Researcher: The target is an acylphosphatase from Gammaproteobacteria: MDEKLNSSNKPIIVRRFIVSGKVQGVFFRTSTREQALSRNLSGYAKNLHSGQVEVLAQGDPELIEELFQWLHLGPKLARVDSVIEVGAGCELELEGFKIF

The starting design is a 70-residue minibinder: SYKRELEAEVRRQFPEPGEELVEDFADDLRIQFLERLRENARAGYPKSPREQFEEYGRELVRDGYRALYQ

Predicted structure:
């Protein structure tokens, strides 16, 4: 009900993605941060020891979906083989978008 | 290693990039440099890591920026 009564009010959700391919050493995390910040999303992009990148994004559901679509493309040097959404749990209050 | 040297080179080539960009950009360049060192070691390339950094470190910074922003 609250979401209907406040359609201009943007619910904040959290989604988490695992990006596979040639995605480390190609400025993937830096590019992801730029895309997230342009959409007022908070969260992080983190290099995993597996060679994958983990992306957690918090904010407007529609803008997270736009980021998710961009993650399939990545920056020019990247080769993205897959983007899989994994469990994110609850909404978090994150400040800014970090790189690890 | 080499992250601090790459950060310094990024600052030298791009004087107003912002501190977070410098650190993040340099970290990916470090990954590229280390991959190239491993490939060269397997190929028997005789130069040390330091000599290789002196040989093409500036190129790595310049080419990385072009690939990302140009």

How does it sit?

Modeller: Every structure and change in binding here is a computed prediction, with no measurement behind it. The binder's second helix lies across the target's G25, F27 and R29, extending to R33 and I99. Its third helix reaches the target's F27, E34 and L77.

Researcher: The first round makes three replacements: L to I at position 21, L to V at 68 and Y to R at 69. Beforehand, L21 grazes the target's T30, L68 rests against F27, and Y69 hydrogen-bonds to E34.

Modeller: The modelled interface deteriorates sharply, so the start remains the working design. I21 brushes the target's R33, V68 meets F27 and T30, and R69 forms a salt bridge with E34. These plausible contacts don't explain the loss.

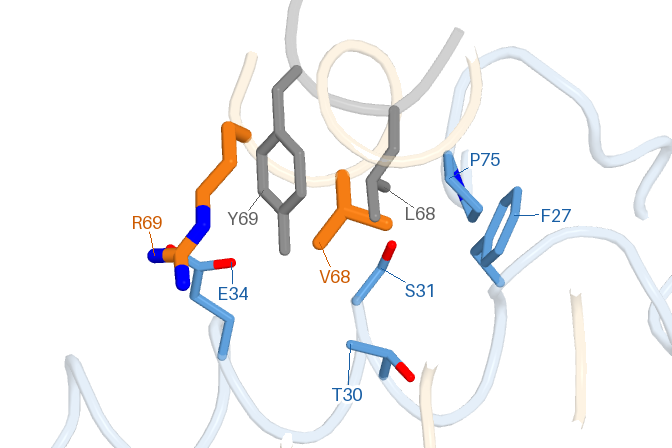
L to V at position 68 and Y to R at 69 near the target's F27, T30 and E34, with old side chains gray, new ones orange and target residues blue. Throughout, dashed lines are the polar contacts of just the one model drawn; the description keeps to bonds found in a majority of the models.

Researcher: What about I to R at position 31? That second-helix isoleucine lies against the target's G25.

Modeller: It is predicted to impair binding severely, and no reliable pose emerges. Glycine leaves the backbone exposed, which probably suits a compact nonpolar neighbor better than a long, charged one.

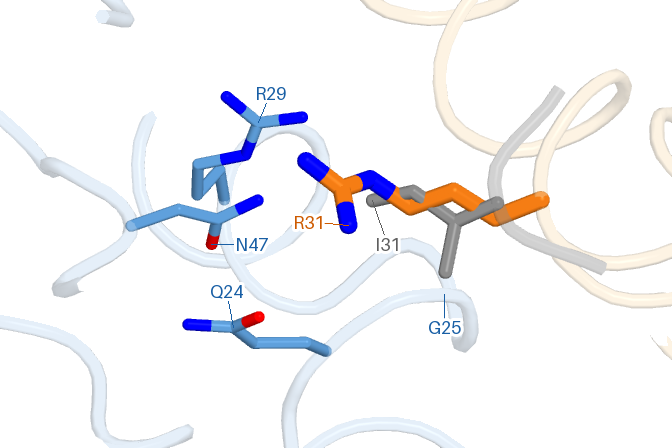
I to R at position 31, near the target's Q24, G25 and R29.

Researcher: Next is L to I at position 68, where the third-helix leucine touches the target's F27.

Modeller: That variant is less likely to bind, by the model. I68 still touches F27, so the contacts offer no explanation. Isoleucine branches closer to the backbone, which may fit the ring or the helix less well.

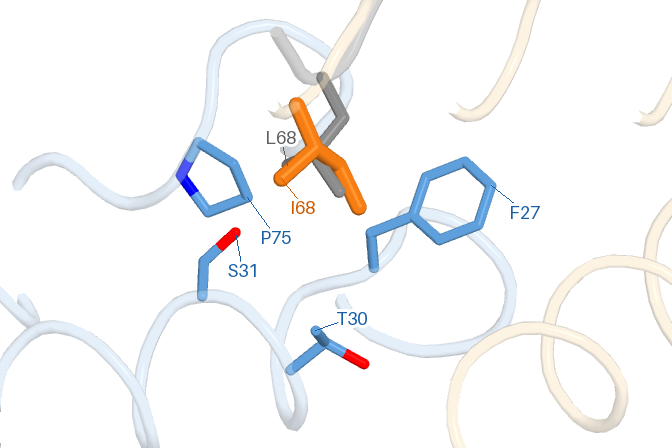
L to I at position 68, beside the target's F27 and T30.

Researcher: And A to R at position 67, where alanine sits against the target's L77?

Modeller: The modelled interface deteriorates. R67 keeps that contact, but its charge finds no partner, perhaps a poor exchange beside a nonpolar leucine.

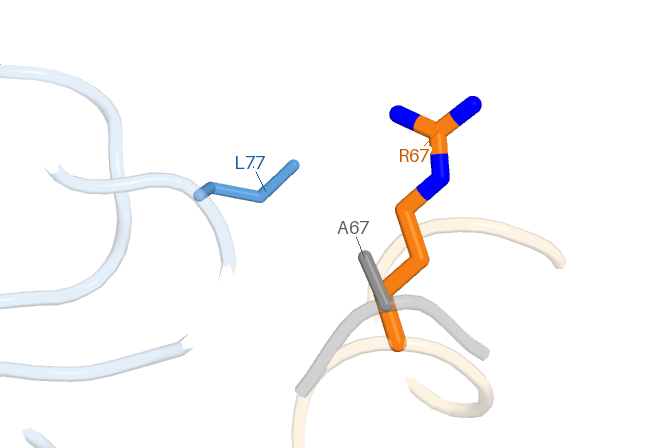
A to R at position 67, beside the target's L77.

Researcher: Now take D to T at position 24, I to Q at 31 and L to E at 68. The old residues touch the target's I99, G25 and F27, respectively.

Modeller: Binding is predicted to suffer greatly, and the binder's placement becomes uncertain. Two nonpolar contact residues turn polar, a plausible cost, though no single replacement can be blamed.

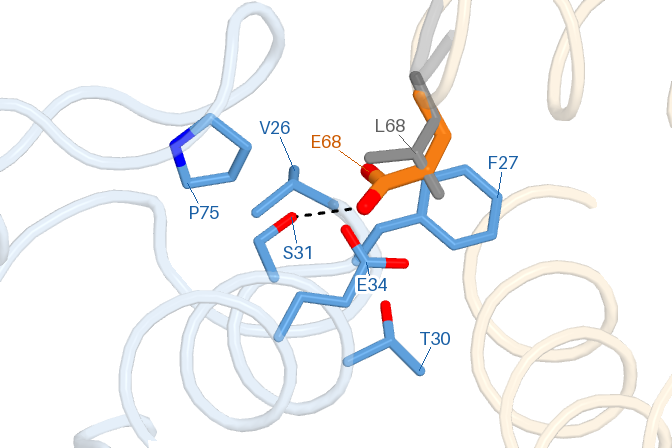
L to E at position 68, near the target's F27, T30 and E34.

Researcher: What does D to M at position 24 do alone? The aspartate, on the second helix, lies next to the target's I99.

Modeller: Predicted binding is essentially unchanged, and the working design stays. M24 reaches the target's T30 and R33 as well as I99. The position seems to tolerate a nonpolar chain, but extra contacts bring no evident benefit.

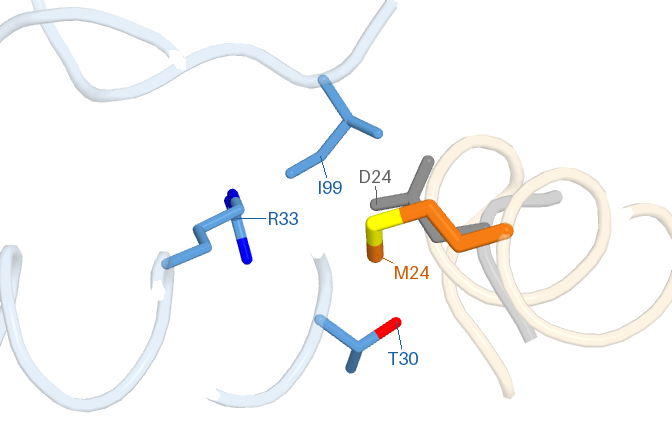
D to M at position 24, with the target's T30, R33 and I99.

Researcher: This round combines D to Y at position 24, F to W at 25 and A to K at 67. In that order, the originals contact the target's I99, F27 and L77.

Modeller: The result is far less likely to bind, by the model, and has no dependable pose. Larger rings at adjacent positions could crowd the interface, though the lysine may also contribute.

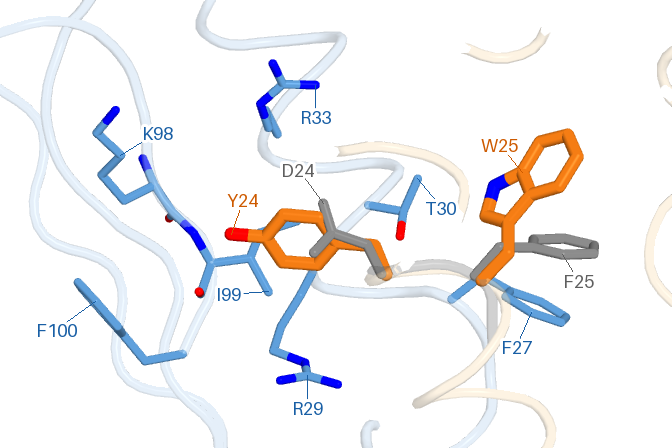
D to Y at position 24 and F to W at 25, overlaid on the earlier pose near the target's F27, R33 and I99.

Researcher: Consider D to N at position 28. This second-helix aspartate touches the target's G25 and F27, hydrogen-bonds to the F27 backbone and forms a salt bridge with R29.

Modeller: The modelled interface deteriorates drastically, leaving no trustworthy pose. Asparagine is nearly the same size but neutral, which suggests that the carboxylate matters: it can accept backbone hydrogen bonds while pairing with arginine.

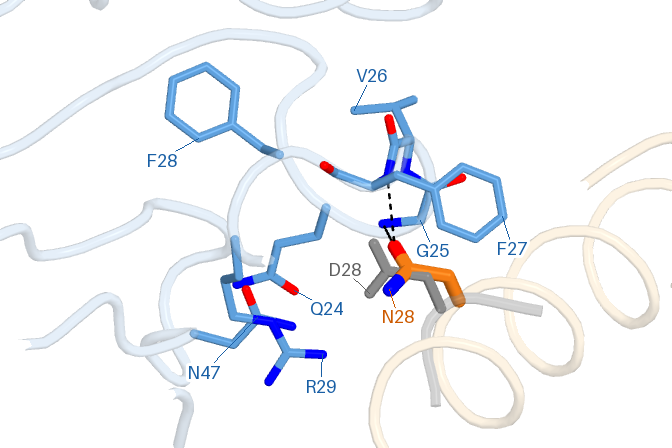
D to N at position 28, by the target's G25, F27 and R29.

Researcher: How about E to A at position 20, D to F at 28 and A to Q at 67? E20 forms a salt bridge with the target's R33, D28 engages G25, F27 and R29, and A67 meets L77.

Modeller: Together they are predicted to impair binding heavily, and the model cannot settle on a placement. Both acids' salt bridges become impossible. Losing D28 might suffice, so this says little about the other positions.

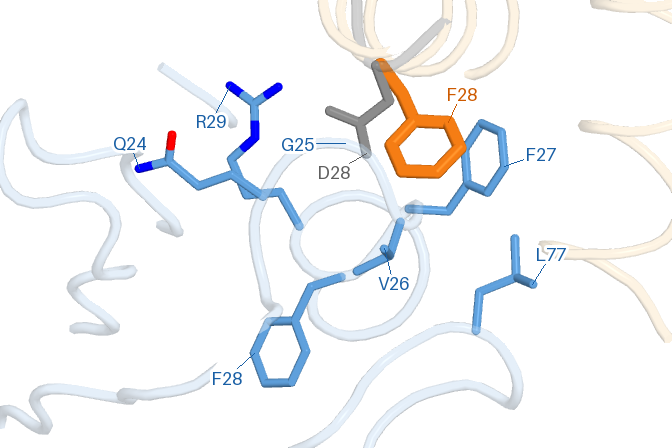
D to F at position 28, overlaid on the earlier pose near the target's G25, F27 and R29.

Researcher: Then Y to K at position 69, where the third-helix tyrosine hydrogen-bonds to the target's E34?

Modeller: By the model, the design is less likely to bind. K69 makes no lasting target contact, although the binder's Q70 now touches the target's K76. A nearby opposite charge apparently does not guarantee a useful pairing.

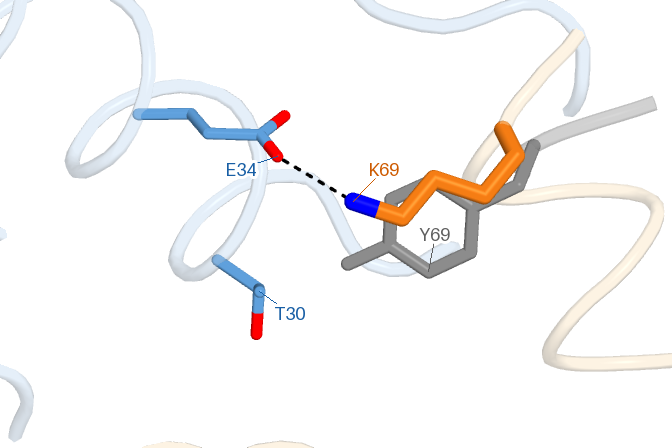
Y to K at position 69, near the target's T30 and E34.

Researcher: Take E to Q at position 20, Q to V at 32 and L to W at 68. E20 pairs with the target's R33, Q32 hydrogen-bonds to the G25 backbone, and L68 leans on F27.

Modeller: There is a steep deterioration in the modelled interface, with no credible pose. Glutamine lacks the charge, valine lacks a hydrogen-bonding side chain, and tryptophan adds bulk. Any of these could be responsible.

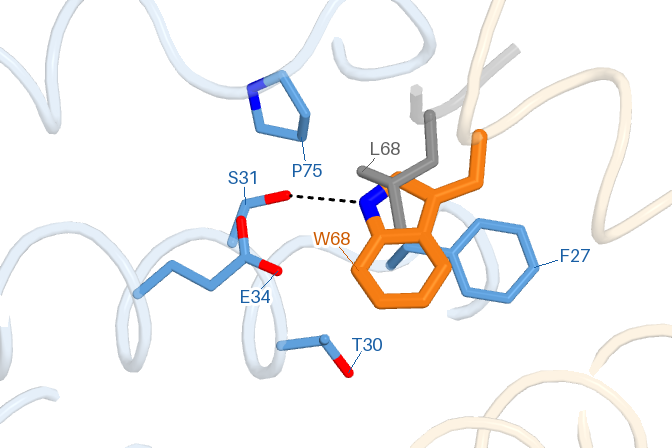
L to W at position 68, near the target's F27 and T30.

Researcher: What of D to Y at position 28, replacing the aspartate that meets the target's G25, F27 and R29?

Modeller: This is much less likely to bind, by the model, and its position on the target is unresolved. Like asparagine and phenylalanine, tyrosine lacks the negative charge, and its ring is probably too large here.

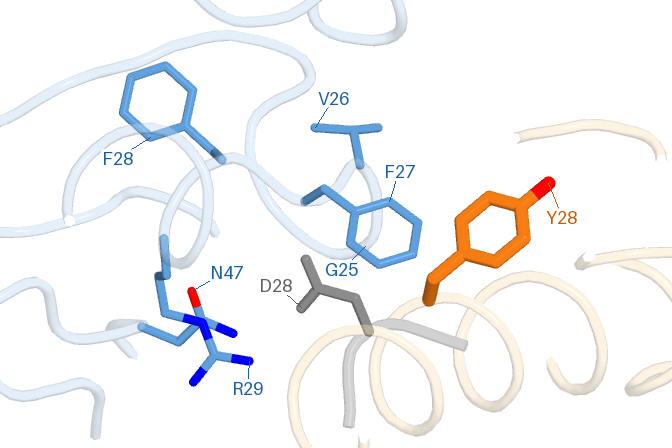
D to Y at position 28, by the target's G25, F27 and R29.

Researcher: Next comes P to Q at position 17, a binder loop residue with no stable target contact.

Modeller: The modelled interface improves, and this becomes the working design. Q17 makes no stable contact either, so the contacts don't account for the gain. Removing proline's backbone constraint might let the second helix sit more comfortably.

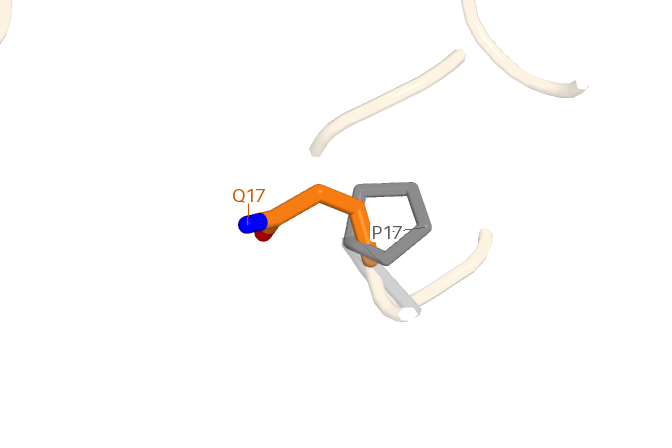
P to Q at position 17, with no target residue close enough to draw.

Researcher: With Q17 in place, what does L to R at position 29 do? This second-helix leucine rests against the target's F27.

Modeller: It is predicted to impair binding greatly, and the docking becomes unreliable. A charged side chain may be a poor substitute for leucine beside that aromatic ring.

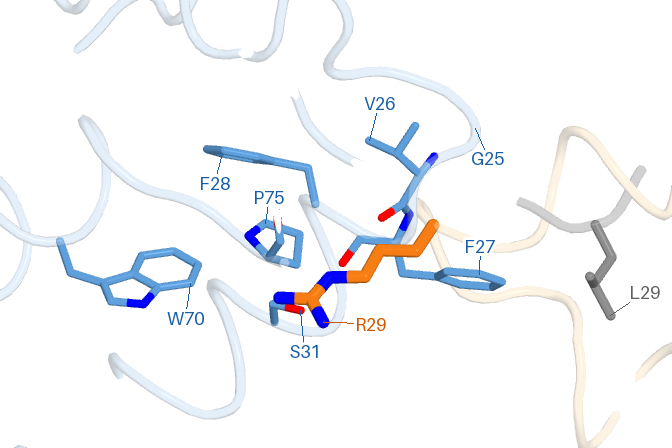
L to R at position 29, overlaid on the earlier pose near the target's G25 and F27.

Researcher: Now K to R at position 3, L to E at 21 and D to I at 24. Neither K3, on the first helix, nor L21 holds a steady contact, while D24 touches the target's I99.

Modeller: This variant is more likely to bind, by the model, and all three replacements enter the working design. R3 and E21 make no steady contacts, and I24 lies against the target's I99. The binder's D28 gains a hydrogen bond to the G25 backbone, L68 gains contact with T30, and Y69 lets go of E34. Pairing two isoleucines is chemically reasonable, but methionine at 24 makes no clear difference, and no replacement here can take sole credit.

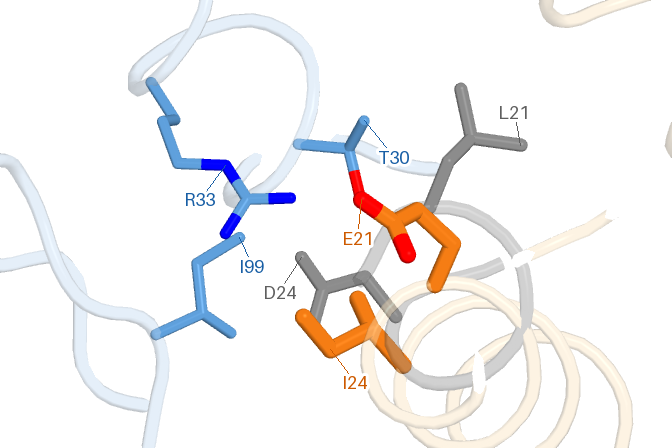
D to I at position 24 and L to E at 21, near the target's T30, R33 and I99.

Researcher: And L to R at position 29 on this working design, where the leucine only skims the target's F27?

Modeller: The modelled interface deteriorates, so leucine stays. The binder's R29 touches F27 and hydrogen-bonds to the target's G25 backbone, and D28 gains a bond to the V26 backbone. However, the binder's Q32 loses its hold on G25. Arginine may displace that glutamine, and it is disfavored in both backgrounds.

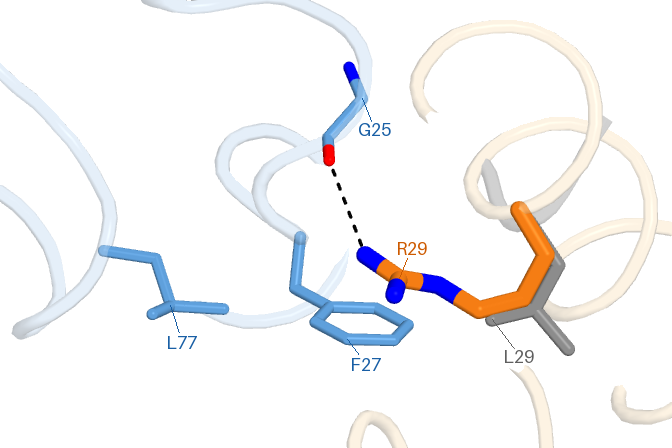
L to R at position 29, with the target's G25, F27 and L77.

Researcher: What about E to M at position 20, Q to R at 32 and A to I at 67? E20 pairs with the target's R33, Q32 bonds to the G25 backbone, and A67 grazes L77.

Modeller: They are predicted to impair binding substantially, and no convincing pose remains. Losing the salt bridge or disturbing the backbone bond could explain it, but the effects cannot be separated.

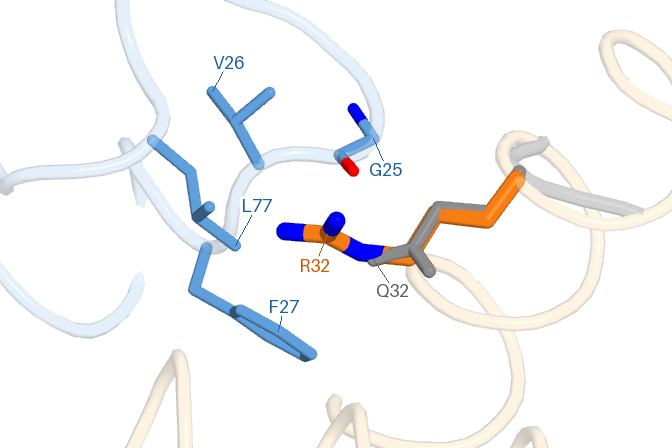
Q to R at position 32, overlaid on the earlier pose near the target's G25 and F27.

Researcher: Which design is best overall?

Modeller: The one carrying R3, Q17, E21 and I24. It is far more likely to bind than the start, by the model, and its predicted interface is confident.

Its sequence is: SYRRELEAEVRRQFPEQGEEEVEIFADDLRIQFLERLRENARAGYPKSPREQFEEYGRELVRDGYRALYQ

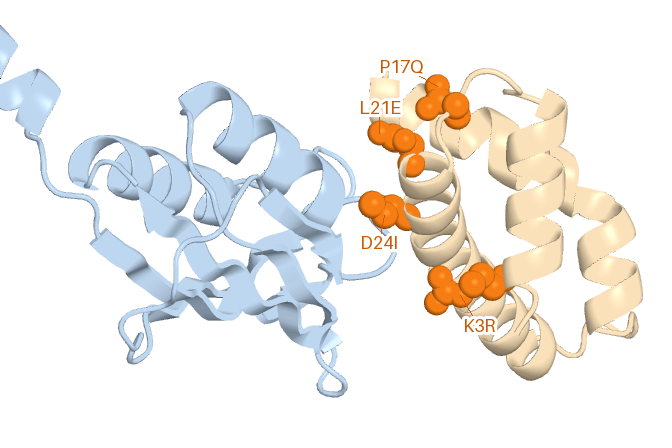
The whole final complex, with the target pale blue, the binder pale orange and side chains that differ from the start as orange spheres.

Researcher: So what does this target want from a binder?

Modeller: The predictions favor an aspartate at binder position 28, hydrogen-bonding to the target's G25 and F27 backbone and pairing with its R29. The binder's D27 and E20 add salt bridges to the target's R29 and R33, and Q32 bonds to the G25 backbone. Those three are less firmly established, since none is replaced alone.

Around them, the predictions favor nonpolar side chains: binder F25 and L68 against the target's F27, I31 against Q24 and G25, and I24 against I99. Glutamine is preferred to proline in the binder's loop at 17. They disfavor neutral replacements at binder position 28, arginine at 29, 31 or 67, isoleucine at 68 and lysine at 69. Added contacts alone do not ensure better predicted binding.